# Fitting a minibinder to a strand edge on a Klebsiella phytase

An exposed β-strand edge poses a chemical problem: its backbone groups already hydrogen-bond with water, and a binder has to replace those bonds while accommodating the side chains around them. This site, on 3-phytase from Klebsiella, combined such an edge with oily helical surfaces and scattered charges.

Target sequence: MAHDTNIAMVRTLMNFSWQLPGYSRGNIPPGSSLVLERWRNAKSGERYLRVYFQAQGLDDLRRLQTPDAQHPMLRQEWHQPGCRQTDVGTLCPFQAAITALGQRIDRSSAPAVAMVLP

Starting binder, 75 residues: EEERERLVLALPLRQALELLDDDGDVVRIIFNPDPSDGGYRATFYFERDGNVFAYAFYPRDDEEARDLALAVKKR

Folding the sequences together gives this model.
Amino acid sequence: MAHDTNIAMVRTLMNFSWQLPGYSRGNIPPGSSLVLERWRNAKSGERYLRVYFQAQGLDDLRRLQTPDAQHPMLRQEWHQPGCRQTDVGTLCPFQAAITALGQRIDRSSAPAVAMVLP
Amino acid sequence: EEERERLVLALPLRQALELLDDDGDVVRIIFNPDPSDGGYRATFYFERDGNVFAYAFYPRDDEEARDLALAVKKR
Repeated sequence: MAHDTNIAMVRTLMNFSWQLPGYSRGNIPPGSSLVLERWRNAKSGERYLRVYFQAQGLDDLRRLQTPDAQHPMLRQEWHQPGCRQTDVGTLCPFQAAITALGQRIDRSSAPAVAMVLP
Repeated sequence: EEERERLVLALPLRQALELLDDDGDVVRIIFNPDPSDGGYRATFYFERDGNVFAYAFYPRDDEEARDLALAVKKR
């Protein structure tokens, strides 16, 4: 079954409802990326999780434009209570983020009710 | 079969979070849709001795995703 269901289910598990300009909510266009990063403050040792979704703008995709400084990729940062916006992105305290995501994953392993619109 | 597909996706995500939590060398993970066969590409970035290395994998099912996570841990 050829489709982008894999990333769509990760979107649901993360409760990450991105809405990029020109796209429907949660759309996963060709060439898009769901990115997870661990960051660490070099002095304090504090750890952070950053998650974002990135895709080319719809008009740029339709005209086959290569992304550049004048046609940049669209991006939306995942956030939850406690996250901070920074120059490198939205950084979420690592332990809280991992705990919240782990709990969602654990709940999804229970016998399913329909969790996604067909 | 919705339950089966959901469990497959949950397993790779959990393993990705564990790799990032392990405080090991994995610092970034990227999931992309794979236009060629409808699956996805998972790219793992490792930081080691000030250098960054990347490996891309194309899992097709939960067994491949599990094997991927184990192989990344054994690096």

The binder laid its first strand along the target's Leu34 to Arg38, and its first helix against the target's helices. Each candidate carried one swap and was compared with the reference, the best design up to that point. Every structure and every change in binding described here is a computational estimate, with nothing measured.

## 1. V27G

According to the structural model, V27G decreased binding. Val27, in the binder's first strand, paired backbone to backbone with the target's Arg38, and Gly27 kept that bond. The contacts did not explain the loss, but glycine's flexibility may have made the strand costlier to hold in shape.

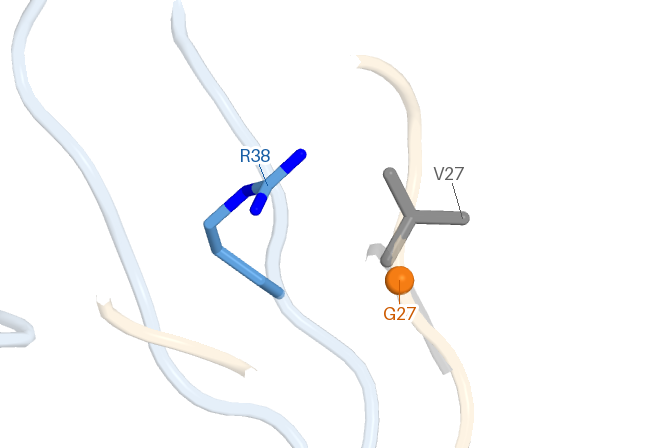
V27G beside the target's Arg38, with the old side chain gray, the new one orange and target residues blue. These views use one predicted model apiece and draw its polar contacts as dashes; a bond that most other predictions lack is treated as absent in the text.

## 2. I29L

For the I29L variant, predicted affinity fell below the reference. This strand position kept its backbone bond to the target's Leu36, and the binder's Asp22 even gained one to target Arg38. A possible reason for the decline was that leucine lacks isoleucine's branch at the β-carbon, a feature that favors strands.

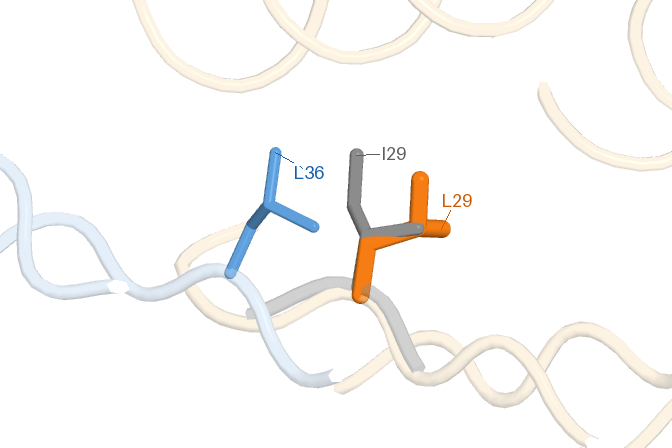
I29L beside the target's Leu36.

## 3. L17M

With L17M, affinity was expected to decrease. Leu17, on the binder's first helix, rested against the target's Ile98 and Leu101. Methionine kept both and reached target Leu49, but the binder's Phe31 lost its side-chain contact with target Leu34. The longer, more flexible chain may have fitted this oily patch less neatly.

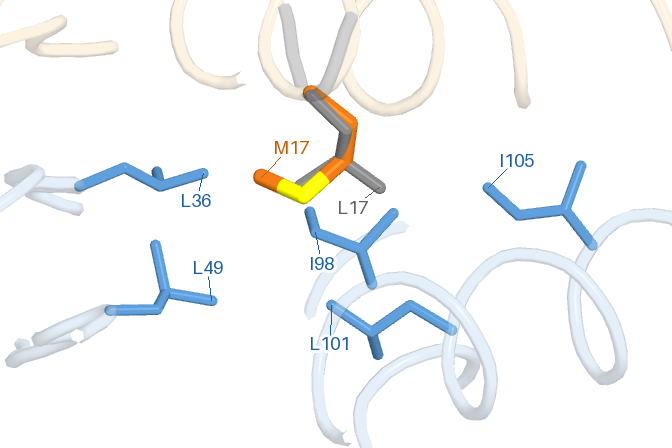
L17M among the target's Leu36, Leu49, Ile98, Leu101 and Ile105.

## 4. E1Q

The binder carrying E1Q was predicted to outbind the reference. Neither glutamate nor glutamine at its N-terminal tip held a steady contact with the target, so the interface offered no explanation for the benefit of removing this charge. E1Q was carried forward.

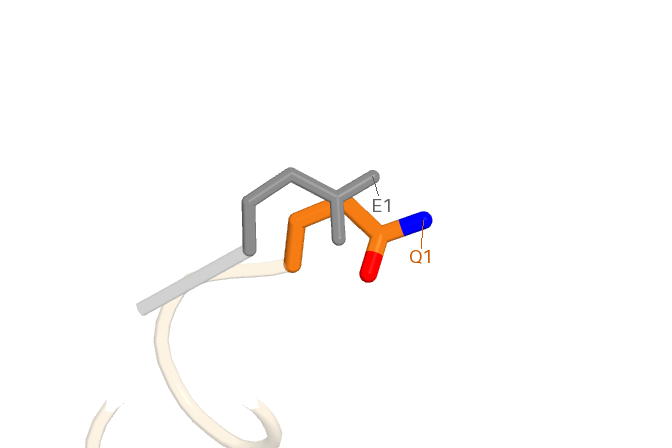
E1Q, with no target residue close enough to be drawn.

## 5. R14N

In the model, R14N sharply decreased binding. From the binder's helix, Arg14 had formed a salt bridge with the target's Asp106, leaned on Ile105 and hydrogen-bonded to the backbone of Gly102. The asparagine variant could not be placed reliably on the target, plausibly because a short, neutral side chain offered neither the reach nor the charge.

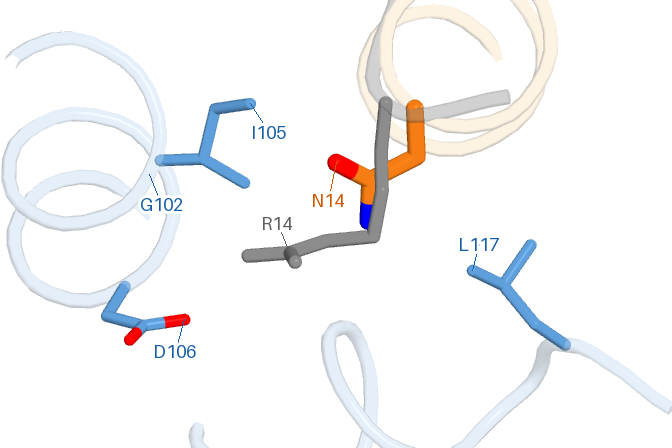
R14N near the target's Gly102, Ile105, Asp106 and Leu117.

## 6. I29V

For the I29V variant, computed affinity rose. The strand's backbone bond to the target's Leu36 survived, although the binder's Phe31 lost touch with target Ile7. Valine is β-branched like isoleucine but smaller, so, taken with the leucine result, this suggested a preference for a compact strand former. I29V joined E1Q in the reference.

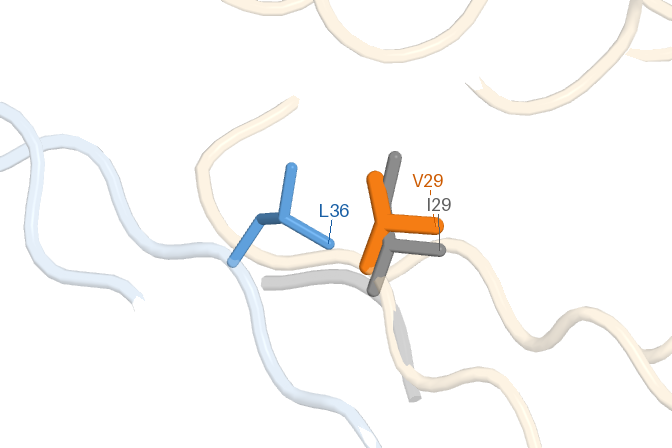
I29V beside the target's Leu36.

## 7. V27G

Applied to the updated reference, V27G was expected to decrease affinity. The backbone bond to the target's Arg38 again persisted, but the binder shifted. Its Leu9 and Leu20 picked up contacts, while its Asn32 lost a hydrogen bond to the backbone of target Ser32. Both glycine results were consistent with valine steadying the strand.

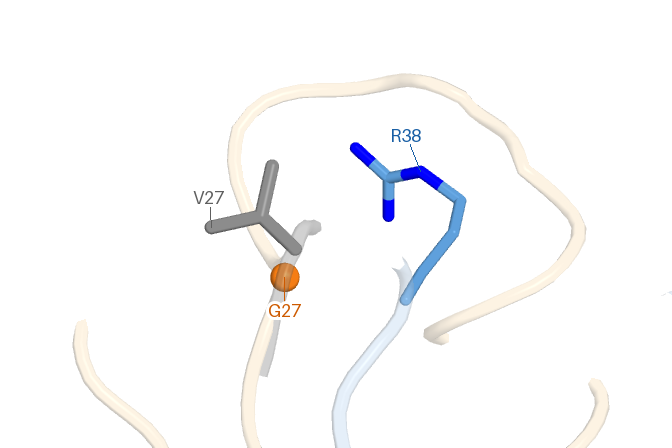
V27G beside the target's Arg38.

## 8. N32E

With N32E included, the binder was predicted to outperform the reference. Asn32, late in the first strand, had hydrogen-bonded to the target's Ser33 and the backbone of Ser32, whereas glutamate simply lay against Ser33. The binder's Leu9 gained contact with target Met9, and its Arg28 lost a hydrogen bond to target Tyr52.

Those hydrogen bonds appeared dispensable, though the contacts gave no clear reason for the gain. N32E was kept alongside E1Q and I29V.

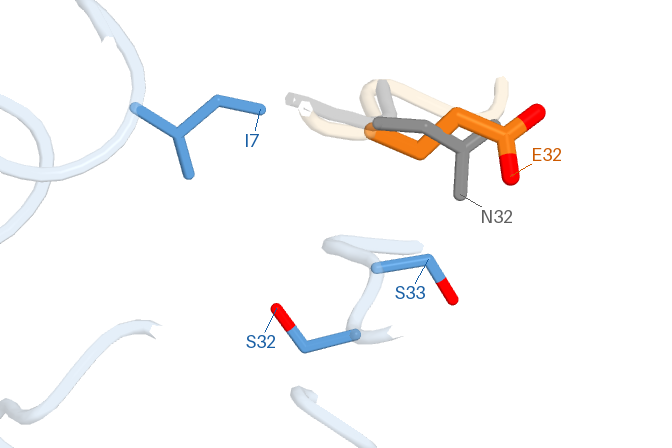
N32E near the target's Ile7, Ser32 and Ser33.

## 9. R14N

According to the model, R14N on this reference greatly weakened binding. Arginine had spanned the target's Gly102, Ile105 and Asp106, but asparagine touched only Ile105, and the salt bridge disappeared. The binder also shifted, with its Leu9 and Ala10 leaving target Leu13. This supported the idea that Arg14 anchored the helix.

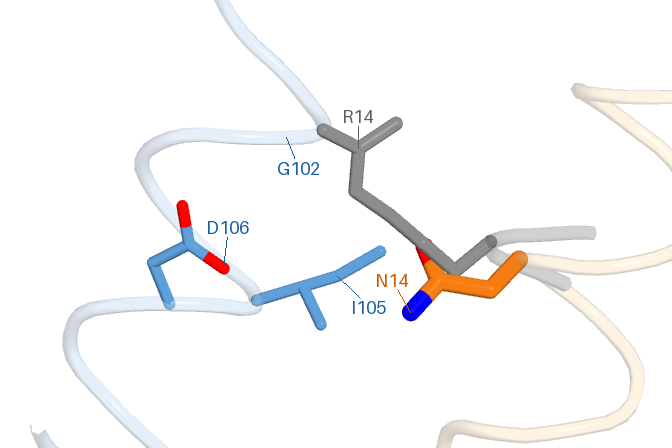
R14N near the target's Gly102, Ile105 and Asp106.

## 10. G24E

For G24E, predicted affinity fell. Gly24, in the loop between the binder's helix and strand, made a backbone hydrogen bond to the target's Arg38. Glutamate kept it and added a salt bridge to target Arg40, while the binder's Asp23 and Val26 gained backbone bonds to Arg38. The turn may have needed backbone angles that glycine adopts most easily, at a cost these additions could not repay.

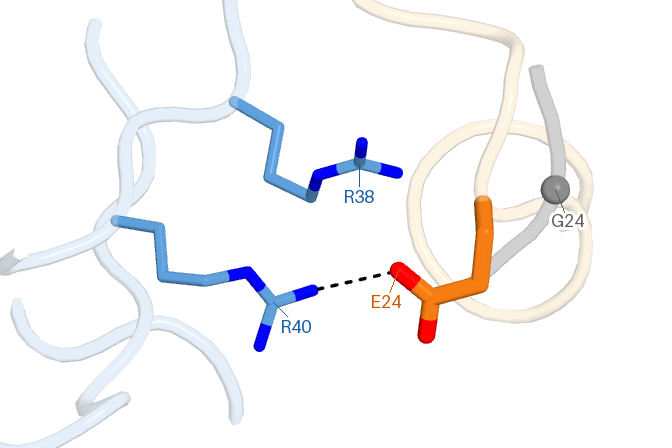
G24E near the target's Arg38 and Arg40.

## 11. L9H

With L9H, affinity was expected to drop. Leu9, on the binder's helix, had nestled among the target's Asn6, Ile7, Met9 and Leu13. Histidine met Ser109 instead, and the binder moved, costing its Arg14 some contact with target Gly102 and Asp106. A polar ring was probably a poor match for that largely hydrophobic surface.

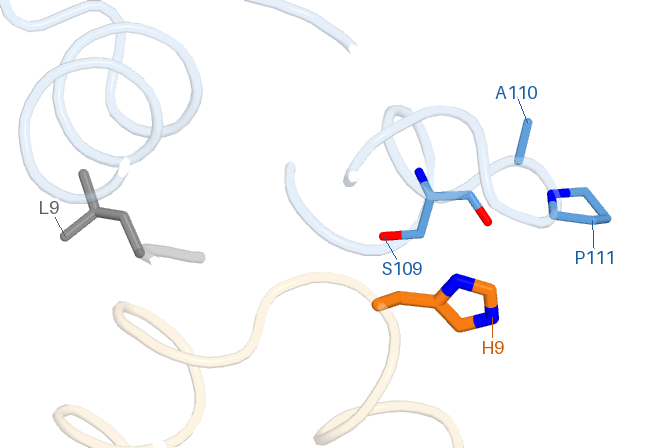
L9H near the target's Ser109, Ala110 and Pro111, with the old binder laid onto the new pose.

## 12. E32Y

The binder carrying E32Y was predicted to underperform the reference by a wide margin. Tyrosine touched the target's Ser33 just as glutamate had, but the binder shifted, and its Leu9 and Ala10 came away from target Leu13. The bulky ring may have been harder to accommodate than either asparagine or glutamate.

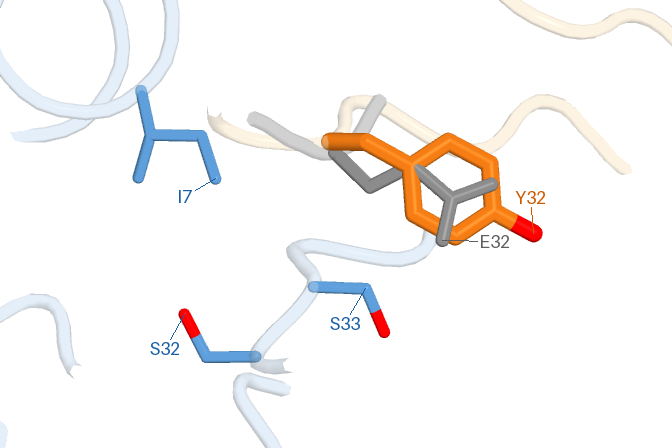
E32Y near the target's Ile7, Ser32 and Ser33.

## 13. L20K

In the model, L20K severely decreased binding. Leu20, near the end of the binder's helix, had covered the target's Leu36 and made a backbone hydrogen bond to Arg38. No dependable binding arrangement emerged with lysine, which would probably have put a positive charge against an oily surface and close to that arginine.

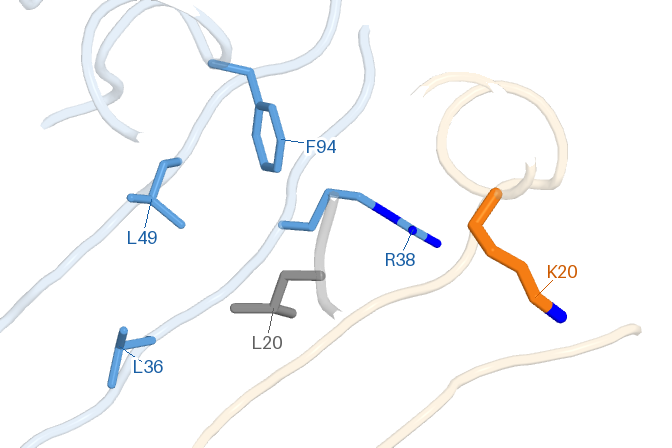
L20K near the target's Leu36, Arg38, Leu49 and Phe94, with the variant laid onto the earlier design's pose.

## 14. L17Y

For the L17Y variant, computed affinity fell steeply. Leucine had fitted against the target's Ile98 and Leu101, while tyrosine left the binder's position uncertain. Together with the methionine result, this suggested a snug space between the helices, suited to leucine's shape and too tight for a ring.

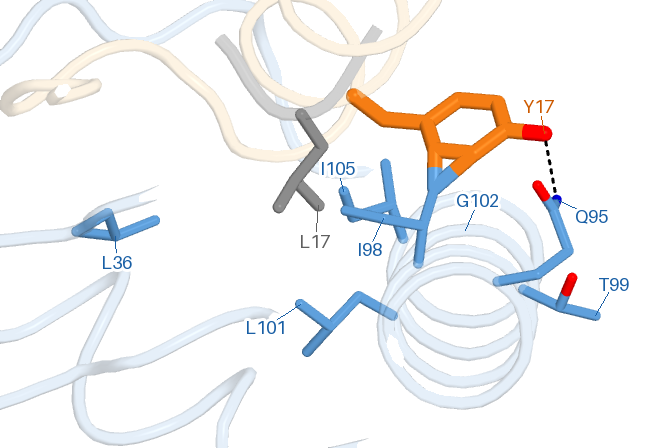
L17Y among the target's Leu36, Gln95, Ile98, Thr99, Leu101, Gly102 and Ile105.

## 15. D21P

With D21P, a large loss of affinity was expected. At the end of the binder's helix, Asp21 had touched the target's Phe94 and held Arg47 through both a salt bridge and a backbone hydrogen bond. The proline variant yielded no trustworthy complex. Proline removes the charge and the backbone NH, so it could have both broken the salt bridge and distorted the helix.

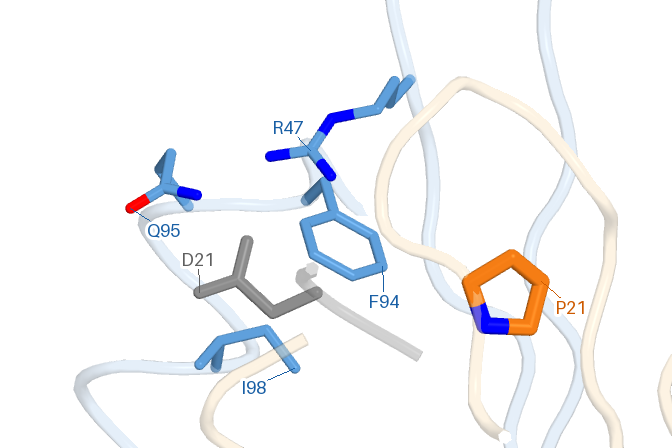
D21P near the target's Arg47, Phe94, Gln95 and Ile98, with the variant laid onto the earlier design's pose.

## 16. P33E

With P33E included, the binder was predicted to fall far short of the reference. Pro33 closed the first strand against the target's Ile7. Glutamate kept that contact, hydrogen-bonded to Ile7's backbone and reached target Asp4, but the binder's Leu9 and Ala10 lost target Leu13. Bringing two acids together, or giving up proline's rigidity, may have outweighed the new bond.

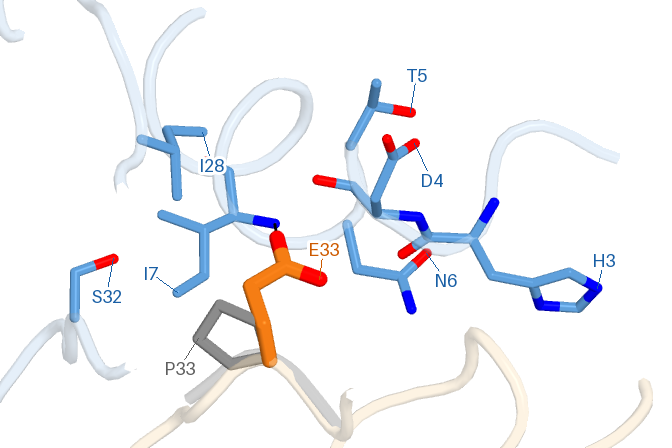
P33E near the target's His3, Asp4, Thr5, Asn6, Ile7, Ile28 and Ser32.

## What this target wants from a binder

The best design was candidate 8, which combined E1Q, I29V and N32E and was predicted to bind far better than the start.

Final sequence: QEERERLVLALPLRQALELLDDDGDVVRVIFEPDPSDGGYRATFYFERDGNVFAYAFYPRDDEEARDLALAVKKR

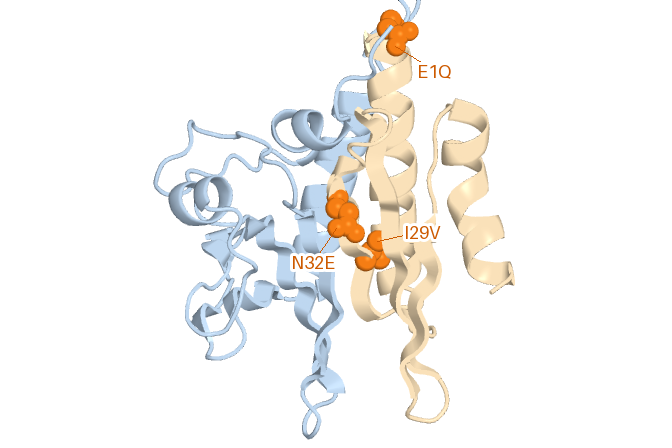
The whole final complex, with the target pale blue, the binder pale orange and the side chains that differ from the start as orange spheres.

Along the strand edge, the predictions favored backbone pairing of the binder's Val27, Val29 and Phe31 with the target's Arg38, Leu36 and Leu34. They preferred β-branched valine at 27 and 29, glutamate at 32, and glycine at 24 and proline at 33 on either side of the strand. Away from the interface, neutral glutamine was preferred at position 1.

On the binder's helix, they favored leucines at 9, 17 and 20 against the target's hydrophobic surfaces. They also favored two charged anchors: a long, positive Arg14 facing target Asp106, and an acidic Asp21 facing target Arg47.

The predictions argued against glycine at 27, polar or charged replacements for those leucines, aromatic bulk at 17 or 32, and the loss of either anchor. Even an added salt bridge or hydrogen bond did not pay in the model when it came at the expense of Gly24 or Pro33.